# Side-chain changes in a nanobody designed against a bacterial peptidase domain protein

An arginine on one of the target's strands is the most distinctive residue of this site, meeting the starting nanobody through a salt bridge, a hydrogen bond and nonpolar packing. The target is a bacterial peptidase S24/S26A/S26B/S26C domain-containing protein. All structures and effects reported here come from computed predictions of the interface, not from measurement.

Target sequence: MSEDCSYNELYPLQVLDDSMEPEFPEKCVIVIEPSEVCATGAFVVAEAQGERWFRQYISEGESAKRLVALKSGYPDIPLKDGEFKIIGVIVQRNVGRKVKHYHPYIPNGIPPKPVGLA

Starting nanobody: EVQLLESGGGEVQPGGSLRLSCAASGFTFSSEFMSWYRQAPGKQREWVSYIYDEDNTIYAESVKGRFTISRDNAKNTLYLQMSSLRAEDTAVYYCAKQPEGSRGIVTLPSEGVWGQGTLVTVKP

This is the structural model for those sequences.
């Protein structure tokens, strides 16, 4: 496997609905890294039930996996192994000049704190 | 109907500069965000930069500080000013428009509109 195989496929998309508000306002820009893997709590683009979804991926223990919207009123999308595919993870959101970065490979998006003796 | 036409590619020495242009037609250019991508020989196409307006630009880390994306909405033209060019910048450069999307449906870059590309060669 080449050392260079993973890196240069980030792409931006404009968010076209309100399902991920307030964190991802309609018309904000997200930067997506192609990936088939992510940690629980990641924001993802996924194929499920014959459609492509921008949602939060939830996988907690042995519980059923699901995609959830951040805005109320959108039903959860249950994920059955072998019948869905993560196709990208959100690494950045831009609202005008305001930029936020995400950690889609860290459970719930929180980097581990450095182990400190102080 | 939607057409994108890149120009300005050529050969340049390391450390040199080039300015790429992308002429757009068939859509309301000023209301769309636009991107540059590039594809080096034997590599996957990679995103380079995005612009909506002068306050809404994004760059890939590999080009940040060296490339500047801009647009002239009166001329329906997207630009990429490249400076401090390196051998690894050798690629075919494409401008691209995000595909028309429906609410609730996420689009992929492959579903967008692409120009034919313009070749940039940075001599070793």
């Amino acid at each position: 496997m080449s050392e260079d195989c993973s890196y240069n496929e980030l792409y931006p998309l404009q968010v076209l609905d309100d399902s991920m508000e307030p964190e991802f306002p309609e018309k904000c820009v997200i930067v997506i890294e192609p990936s088939e893997v992510c940690a629980t709590g990641a924001f993802v683009v996924a194929e499920a039930q014959g459609e492509r979804w921008f949602r939060q991926y939830i996988s907690e223990g042995e519980s059923a996996k699901r995609l959830v919207a951040l805005k109320s009123g959108y039903p959860d999308i249950p994920l059955k192994d072998g019948e869905f595919k993560i196709i990208g993870v959100i690494v950045q959101r831009n609202v005008g000049r305001k930029v936020k970065h995400y950690h889609p490979y860290i459970p719930n998006g929180i980097p581990p704190k450095p182990v400190g003796l102080a | 109907e939607v057409q994108l036409l890149e120009s300005g590619g050529g050969e340049v020495q390391p450390g040199g500069s080039l300015r790429l242009s992308c002429a757009a037609s068939g859509f309301t250019f000023s209301s769309e965000f636009m991107s540059w991508y590039r594809q080096a020989p034997g590599k996957q196409r990679e995103w380079v930069s995005y612009i909506y307006d002068e306050d809404n630009t994004i760059y890939a880390e590999s080009v940040k500080g060296r490339f500047t994306i801009s647009r002239d909405n009166a001329k329906n033209t997207l630009y990429l000013q490249m400076s401090s060019l390196r051998a690894e910048d050798t690629a075919v450069y494409y401008c691209a428009k995000q595909p028309e999307g429906s609410r609730g449906i996420v689009t992929l870059p492959s579903e967008g509109v692409w120009g034919q590309g313009t070749l940039v060669t940075v001599k070793p």

The binder's CDR3 loop gathers around that arginine, target Arg52, while CDR2 faces target Val29, Asn94 and Arg97. Each step changes the baseline, meaning the best design so far, beginning with this nanobody.

## Step 1: p.Asn56Tyr and p.Leu108Gln

Binder Asn56 in CDR2 grazes target Gly96, and Leu108 in CDR3 rests against target Arg52. The variant underperforms markedly in silico and is set aside. It has no reliable pose, so contacts cannot explain the loss.

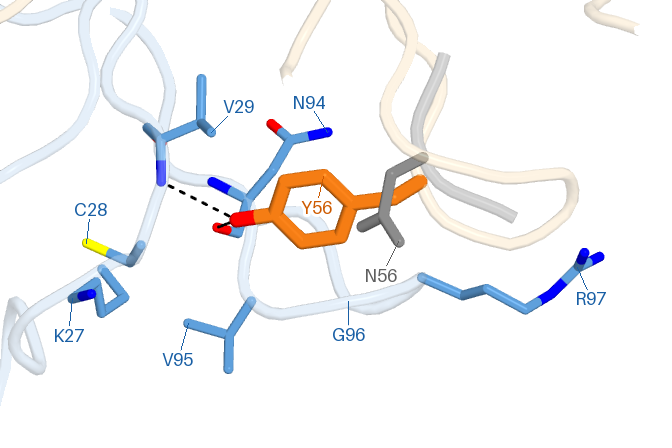
The p.Asn56Tyr change near target Asn94, Gly96 and Arg97, with the old side chain gray, the new one orange and target residues blue. Throughout, dashed lines are the polar contacts of just the one model drawn; some don't hold up in repeat predictions, and the text doesn't count them.

## Step 2: p.Asp55Tyr

Binder Asp55 in CDR2 forms a salt bridge with target Arg97. Tyrosine performs on a par with the baseline, which stays. The ring only brushes target Gly96 and Arg97, suggesting that the salt bridge contributes little here.

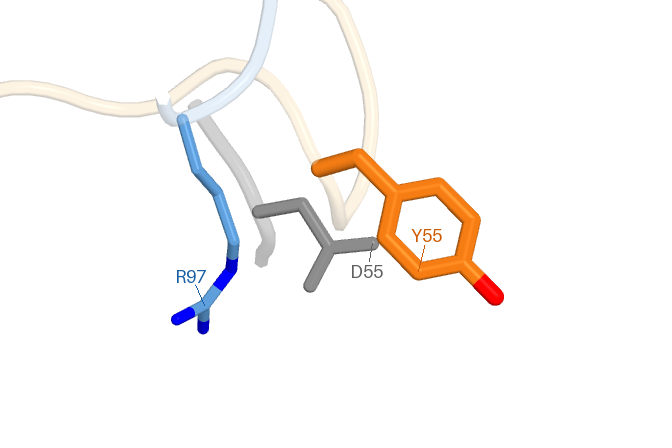
The p.Asp55Tyr change beside target Arg97.

## Step 3: p.Asn56Leu, p.Gln98Leu and p.Leu108Trp

Binder Gln98 in CDR3 hydrogen-bonds to the backbone of target Gln14, Asn56 skims target Gly96, and Leu108 leans on target Arg52. The combination underperforms by a wide margin, with no dependable pose. Leucine cannot make the glutamine's hydrogen bond, but any of the changes could be responsible.

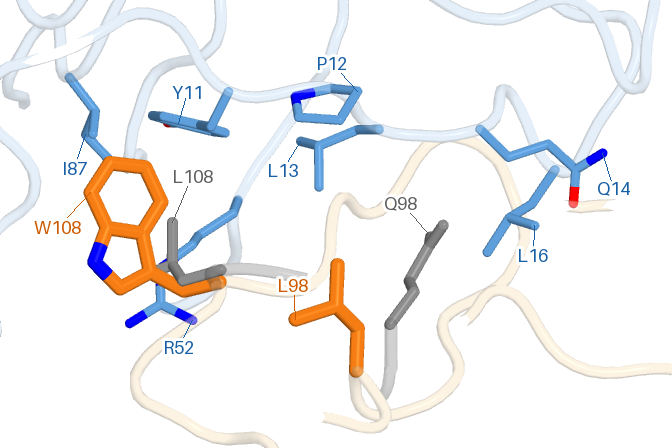
The p.Leu108Trp and p.Gln98Leu changes with target Leu13, Gln14 and Arg52.

## Step 4: p.Gln98Tyr

Binder Gln98, bonded to the backbone of target Gln14, now changes alone. The variant underperforms in silico and cannot be placed with confidence. A slim polar side chain may reach this strand more easily than a bulky ring.

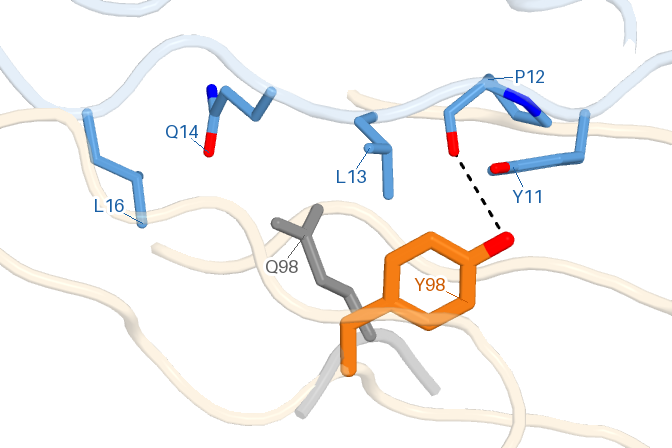
The p.Gln98Tyr change near target Pro12, Leu13 and Gln14.

## Step 5: p.Ile58Leu

Binder Ile58 in CDR2 lies against target Val29 and Asn94. Leucine strongly outperforms it in silico and enters the baseline. Leu58 contacts target Gln92, while binder Phe33 gains packing with target Pro12 and binder Tyr50 a hydrogen bond to target Asn94. Moving the side chain's branch away from the backbone probably lets these neighbors settle against the strands.

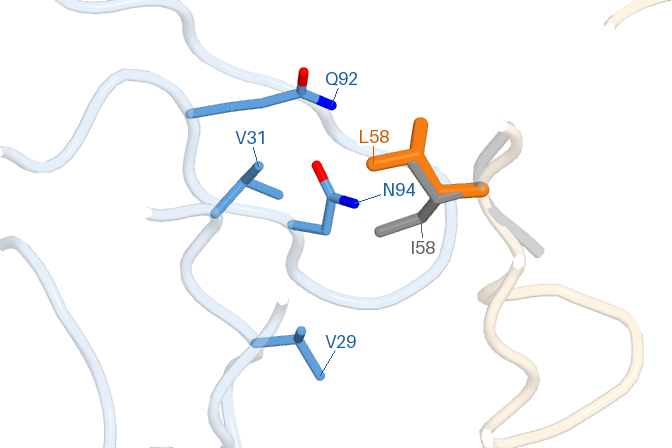
The p.Ile58Leu change among target Val29, Val31, Gln92 and Asn94.

## Step 6: p.Tyr52Thr and p.Asn56Val

In CDR2, binder Tyr52 lightly touches target Gln14 and Lys27, and Asn56 now sits against target Gly96. This pair underperforms the baseline. Thr52 grazes target Gln14 and Val29, and Val56 keeps the glycine contact. Salt bridges from binder Asp55 to target Arg97 and binder Arg103 to target Asp18 disappear, suggesting a disturbance beyond the changed positions.

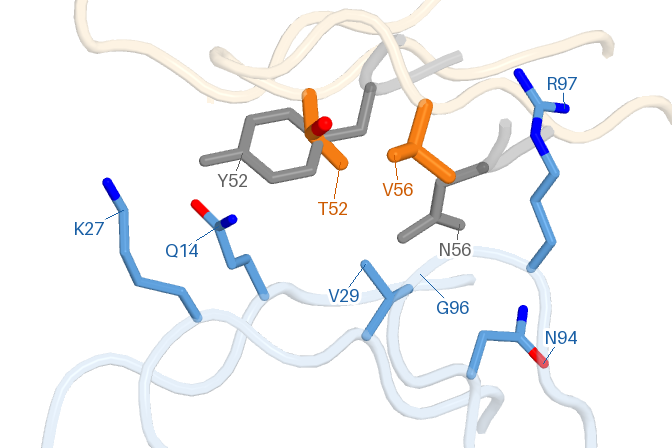
The p.Asn56Val and p.Tyr52Thr changes with target Gln14, Lys27 and Gly96.

## Step 7: p.Ile105Val and p.Thr107Phe

In CDR3, binder Ile105 has no consistent target contact, and Thr107 just reaches target Leu13 and Arg52. The variant outperforms in silico, and both changes carry forward. Phe107 packs against target Leu16, which Val105 brushes. Covering this nonpolar loop residue plausibly helps, although neither change is tested alone. Contacts with target Asn94 also rearrange: binder Asn56 and the Thr57 backbone engage it as Tyr50 loses its hydrogen bond.

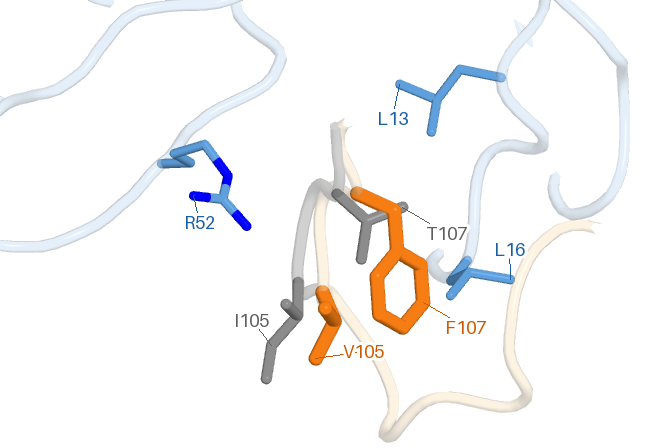
The p.Thr107Phe and p.Ile105Val changes near target Leu13, Leu16 and Arg52.

## Step 8: p.Phe33Tyr

Binder Phe33 in CDR1 nestles among target Pro12, Leu13, Gln14 and Val29. With tyrosine, the design underperforms severely. Tyr33 retains only the Gln14 contact, and CDR2 loses contacts with target Asn94 and Val99. The added hydroxyl probably fits poorly in this close, largely nonpolar patch.

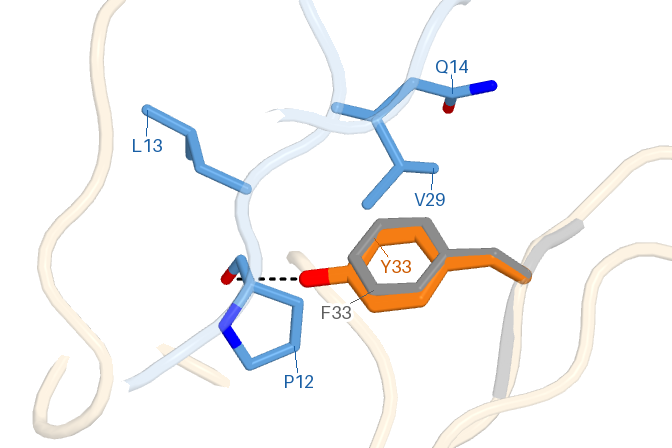
The p.Phe33Tyr change among target Pro12, Leu13, Gln14 and Val29.

## Step 9: p.Asn56Gly and p.Gln98Glu

Binder Asn56 and Gln98 pack against target Asn94 and Gln14, respectively, each hydrogen-bonding to its partner's backbone. In silico, the pair underperforms substantially. Glu98 keeps its backbone bond, whereas Gly56 merely skims target Gly96, and binder Thr57 loses its bond to target Asn94. The losses cluster in CDR2, which points toward the glycine without isolating it.

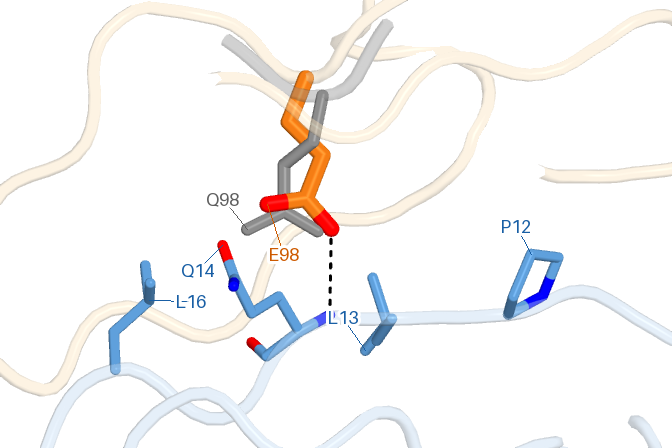
The p.Gln98Glu change beside target Leu13, Gln14 and Leu16.

## Step 10: p.Asn56Tyr

Binder Asn56, packed against target Asn94 and bonded to its backbone, is the only residue changed. The result underperforms heavily. Tyr56 lies on target Gly96 instead, and binder Asp55 loses packing with target Arg97, although Tyr50 regains its bond to target Asn94. A compact amide appears to suit this strand end better than a ring.

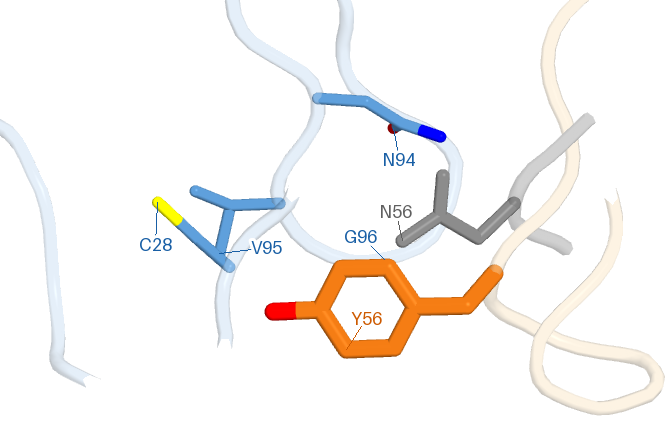
The p.Asn56Tyr change near target Asn94, Val95 and Gly96.

## Step 11: p.Gln98Glu, p.Gly104Lys and p.Gly112Tyr

In CDR3, binder Gln98 bonds to the backbone of target Gln14, Gly104 pairs backbone to backbone with target Leu16, and Gly112 makes no stable contact. Together the changes outperform in silico and join the baseline.

The pose shifts. Glu98 hydrogen-bonds to target Gln14, Tyr112 grazes target Pro12 and Leu13, and binder Val105 takes over the backbone pairing with target Leu16. Binder Tyr50 again bonds to target Asn94, while Thr57 lets go and Asn56 moves onto target Gly96. Lys104 sits near the like charge of target Arg52, normally a cost, so the gain may come from the overall reseating.

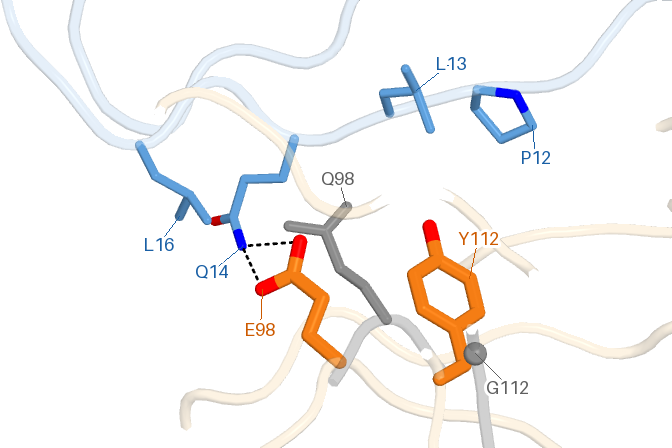
The p.Gln98Glu and p.Gly112Tyr changes with target Pro12, Leu13 and Gln14.

## Step 12: p.Tyr50Glu, p.Asp55Asn and p.Leu58His

Binder Tyr50 covers target Pro12 and Val29 and bonds to target Asn94. Asp55 pairs with target Arg97, and Leu58 now only brushes target Val31, Gln92 and Asn94. The variant underperforms greatly and yields no trustworthy pose. Placing a charge against nonpolar residues is one possible cause.

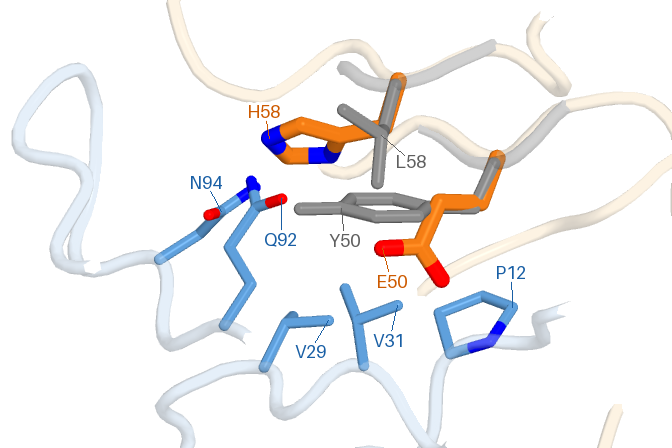
The p.Tyr50Glu and p.Leu58His changes, overlaid on the baseline pose, near target Pro12, Val29, Gln92 and Asn94.

## Step 13: p.Tyr52Trp, p.Lys104Trp and p.Leu108Trp

Binder Tyr52 packs against target Gln14 and Lys27, hydrogen-bonding to the former, while Lys104 and Leu108 adjoin target Arg52. The tryptophan variant underperforms in silico. In a shifted pose, Trp52 contacts target Gln14, Trp104 meets target Glu51 and Arg52, and Trp108 spans target Val45, Glu47, Arg52 and Ile87. Hydrogen bonds from binder positions 50, 52 and 98 are lost, which may outweigh the added packing.

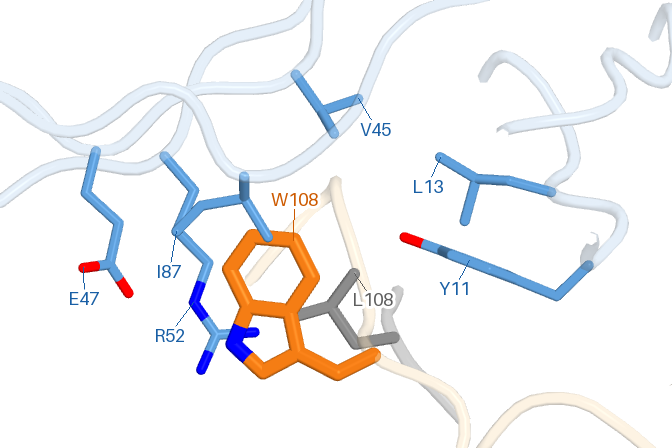
The p.Leu108Trp change among target Val45, Glu47, Arg52 and Ile87.

## Step 14: p.Asp55Phe, p.Thr57Val and p.Pro109Leu

Binder Asp55 bridges to target Arg97, Thr57 grazes target Asn94, and Pro109 in CDR3 rests on target Tyr11 and Leu13. This set underperforms sharply, leaving the pose uncertain. Since position 55 tolerates a ring in step 2, losing the rigid proline is a reasonable but unproven suspect.

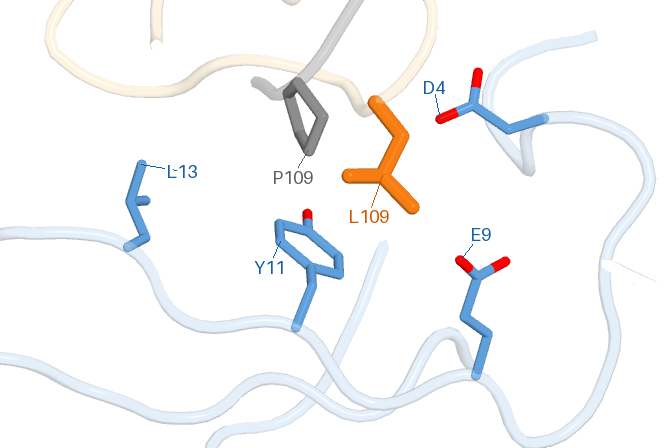
The p.Pro109Leu change near target Glu9, Tyr11 and Leu13.

## Step 15: p.Asn56Leu and p.Leu108Arg

Binder Asn56 lies on target Gly96, and Leu108 on target Arg52. The design underperforms by a large margin and has no reliable placement. Repulsion between the arginines, loss of the amide at position 56, or both could account for this.

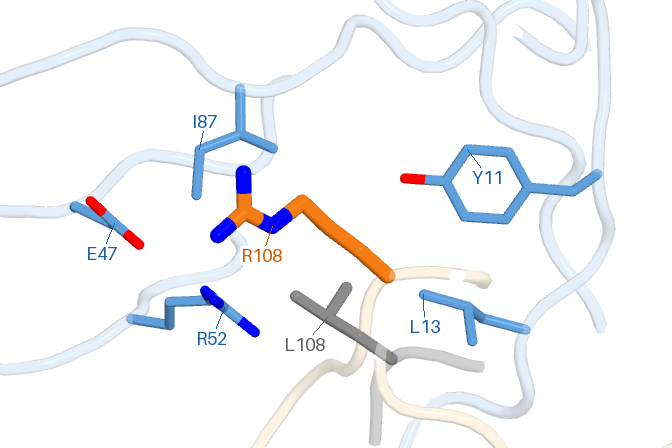
The p.Leu108Arg change with target Glu47, Arg52 and Ile87.

## Step 16: p.Tyr52Thr, p.Leu58Asn and p.Lys104Phe

Binder Tyr52 bonds to target Gln14, Leu58 skims the surface around target Gln92, and Lys104 lies near target Arg52. The combination underperforms in silico. As the pose moves, Thr52 only brushes target Val29, Asn58 bonds to target Gln92, and Phe104 covers target Arg52. New salt bridges to target Lys27 and Glu51 apparently fail to offset losing the tyrosine's contacts and the packing of binder Trp47 against target Tyr11.

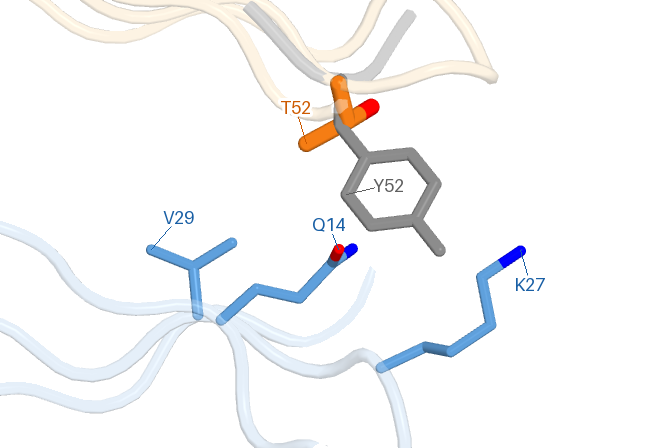
The p.Tyr52Thr change beside target Gln14, Lys27 and Val29.

## Step 17: p.Phe33Met, p.Tyr50Phe and p.Glu111Gln

Binder Phe33 and Tyr50 share target Pro12 and Val29, Tyr50 also bonds to target Asn94, and Glu111 in CDR3 forms a salt bridge with target Arg52. The variant underperforms considerably, and no pose is dependable. A ring, a hydroxyl and a charge are removed together, so their separate costs are unknown.

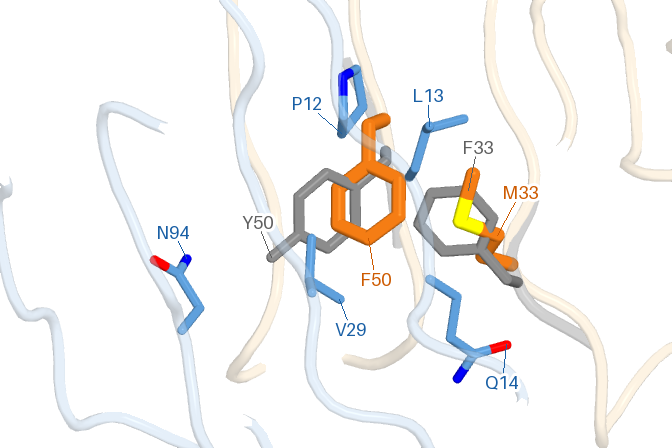
The p.Phe33Met and p.Tyr50Phe changes with target Pro12, Gln14, Val29 and Asn94.

## The final design

The best design is the baseline from step 11, which far outperforms the starting nanobody in silico and has a confidently predicted interface. It carries p.Ile58Leu, p.Gln98Glu, p.Gly104Lys, p.Ile105Val, p.Thr107Phe and p.Gly112Tyr.

Final sequence: EVQLLESGGGEVQPGGSLRLSCAASGFTFSSEFMSWYRQAPGKQREWVSYIYDEDNTLYAESVKGRFTISRDNAKNTLYLQMSSLRAEDTAVYYCAKEPEGSRKVVFLPSEYVWGQGTLVTVKP

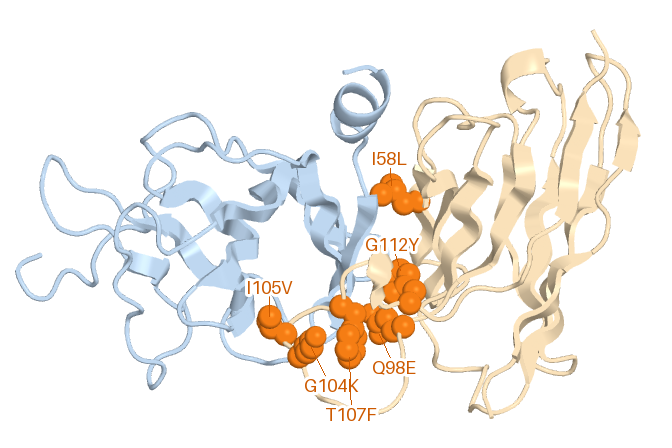
The whole final complex, with the target pale blue, the binder pale orange and side chains that differ from the start as orange spheres.

## What the predictions favor

Over target Pro12 and Val29, the predictions favor aromatic packing by binder Phe33 and Tyr50, with framework Trp47 against target Tyr11. Leucine is preferred to isoleucine at binder position 58, the only gain traced to a single change. Polar groups border this patch: binder Tyr52 and Glu98 bond to target Gln14, and compact Asn56 sits by target Gly96. Every variant replacing Asn56 underperforms, though only tyrosine is tested alone.

In CDR3, the favored design lays nonpolar side chains at positions 105 to 109 across target Leu13, Leu16 and Arg52. Backbone hydrogen bonds from binder Val105 and Val106 hold the loop, and acidic Glu111 pairs with the arginine.

The predictions argue against tyrosine at binder positions 33, 56 and 98. On the weaker evidence of combined changes, they also discourage a charge at position 50 and replacing Tyr52, Leu108 or Pro109. Overall, they favor close fit with hydrogen bonds preserved over extra bulk that displaces them.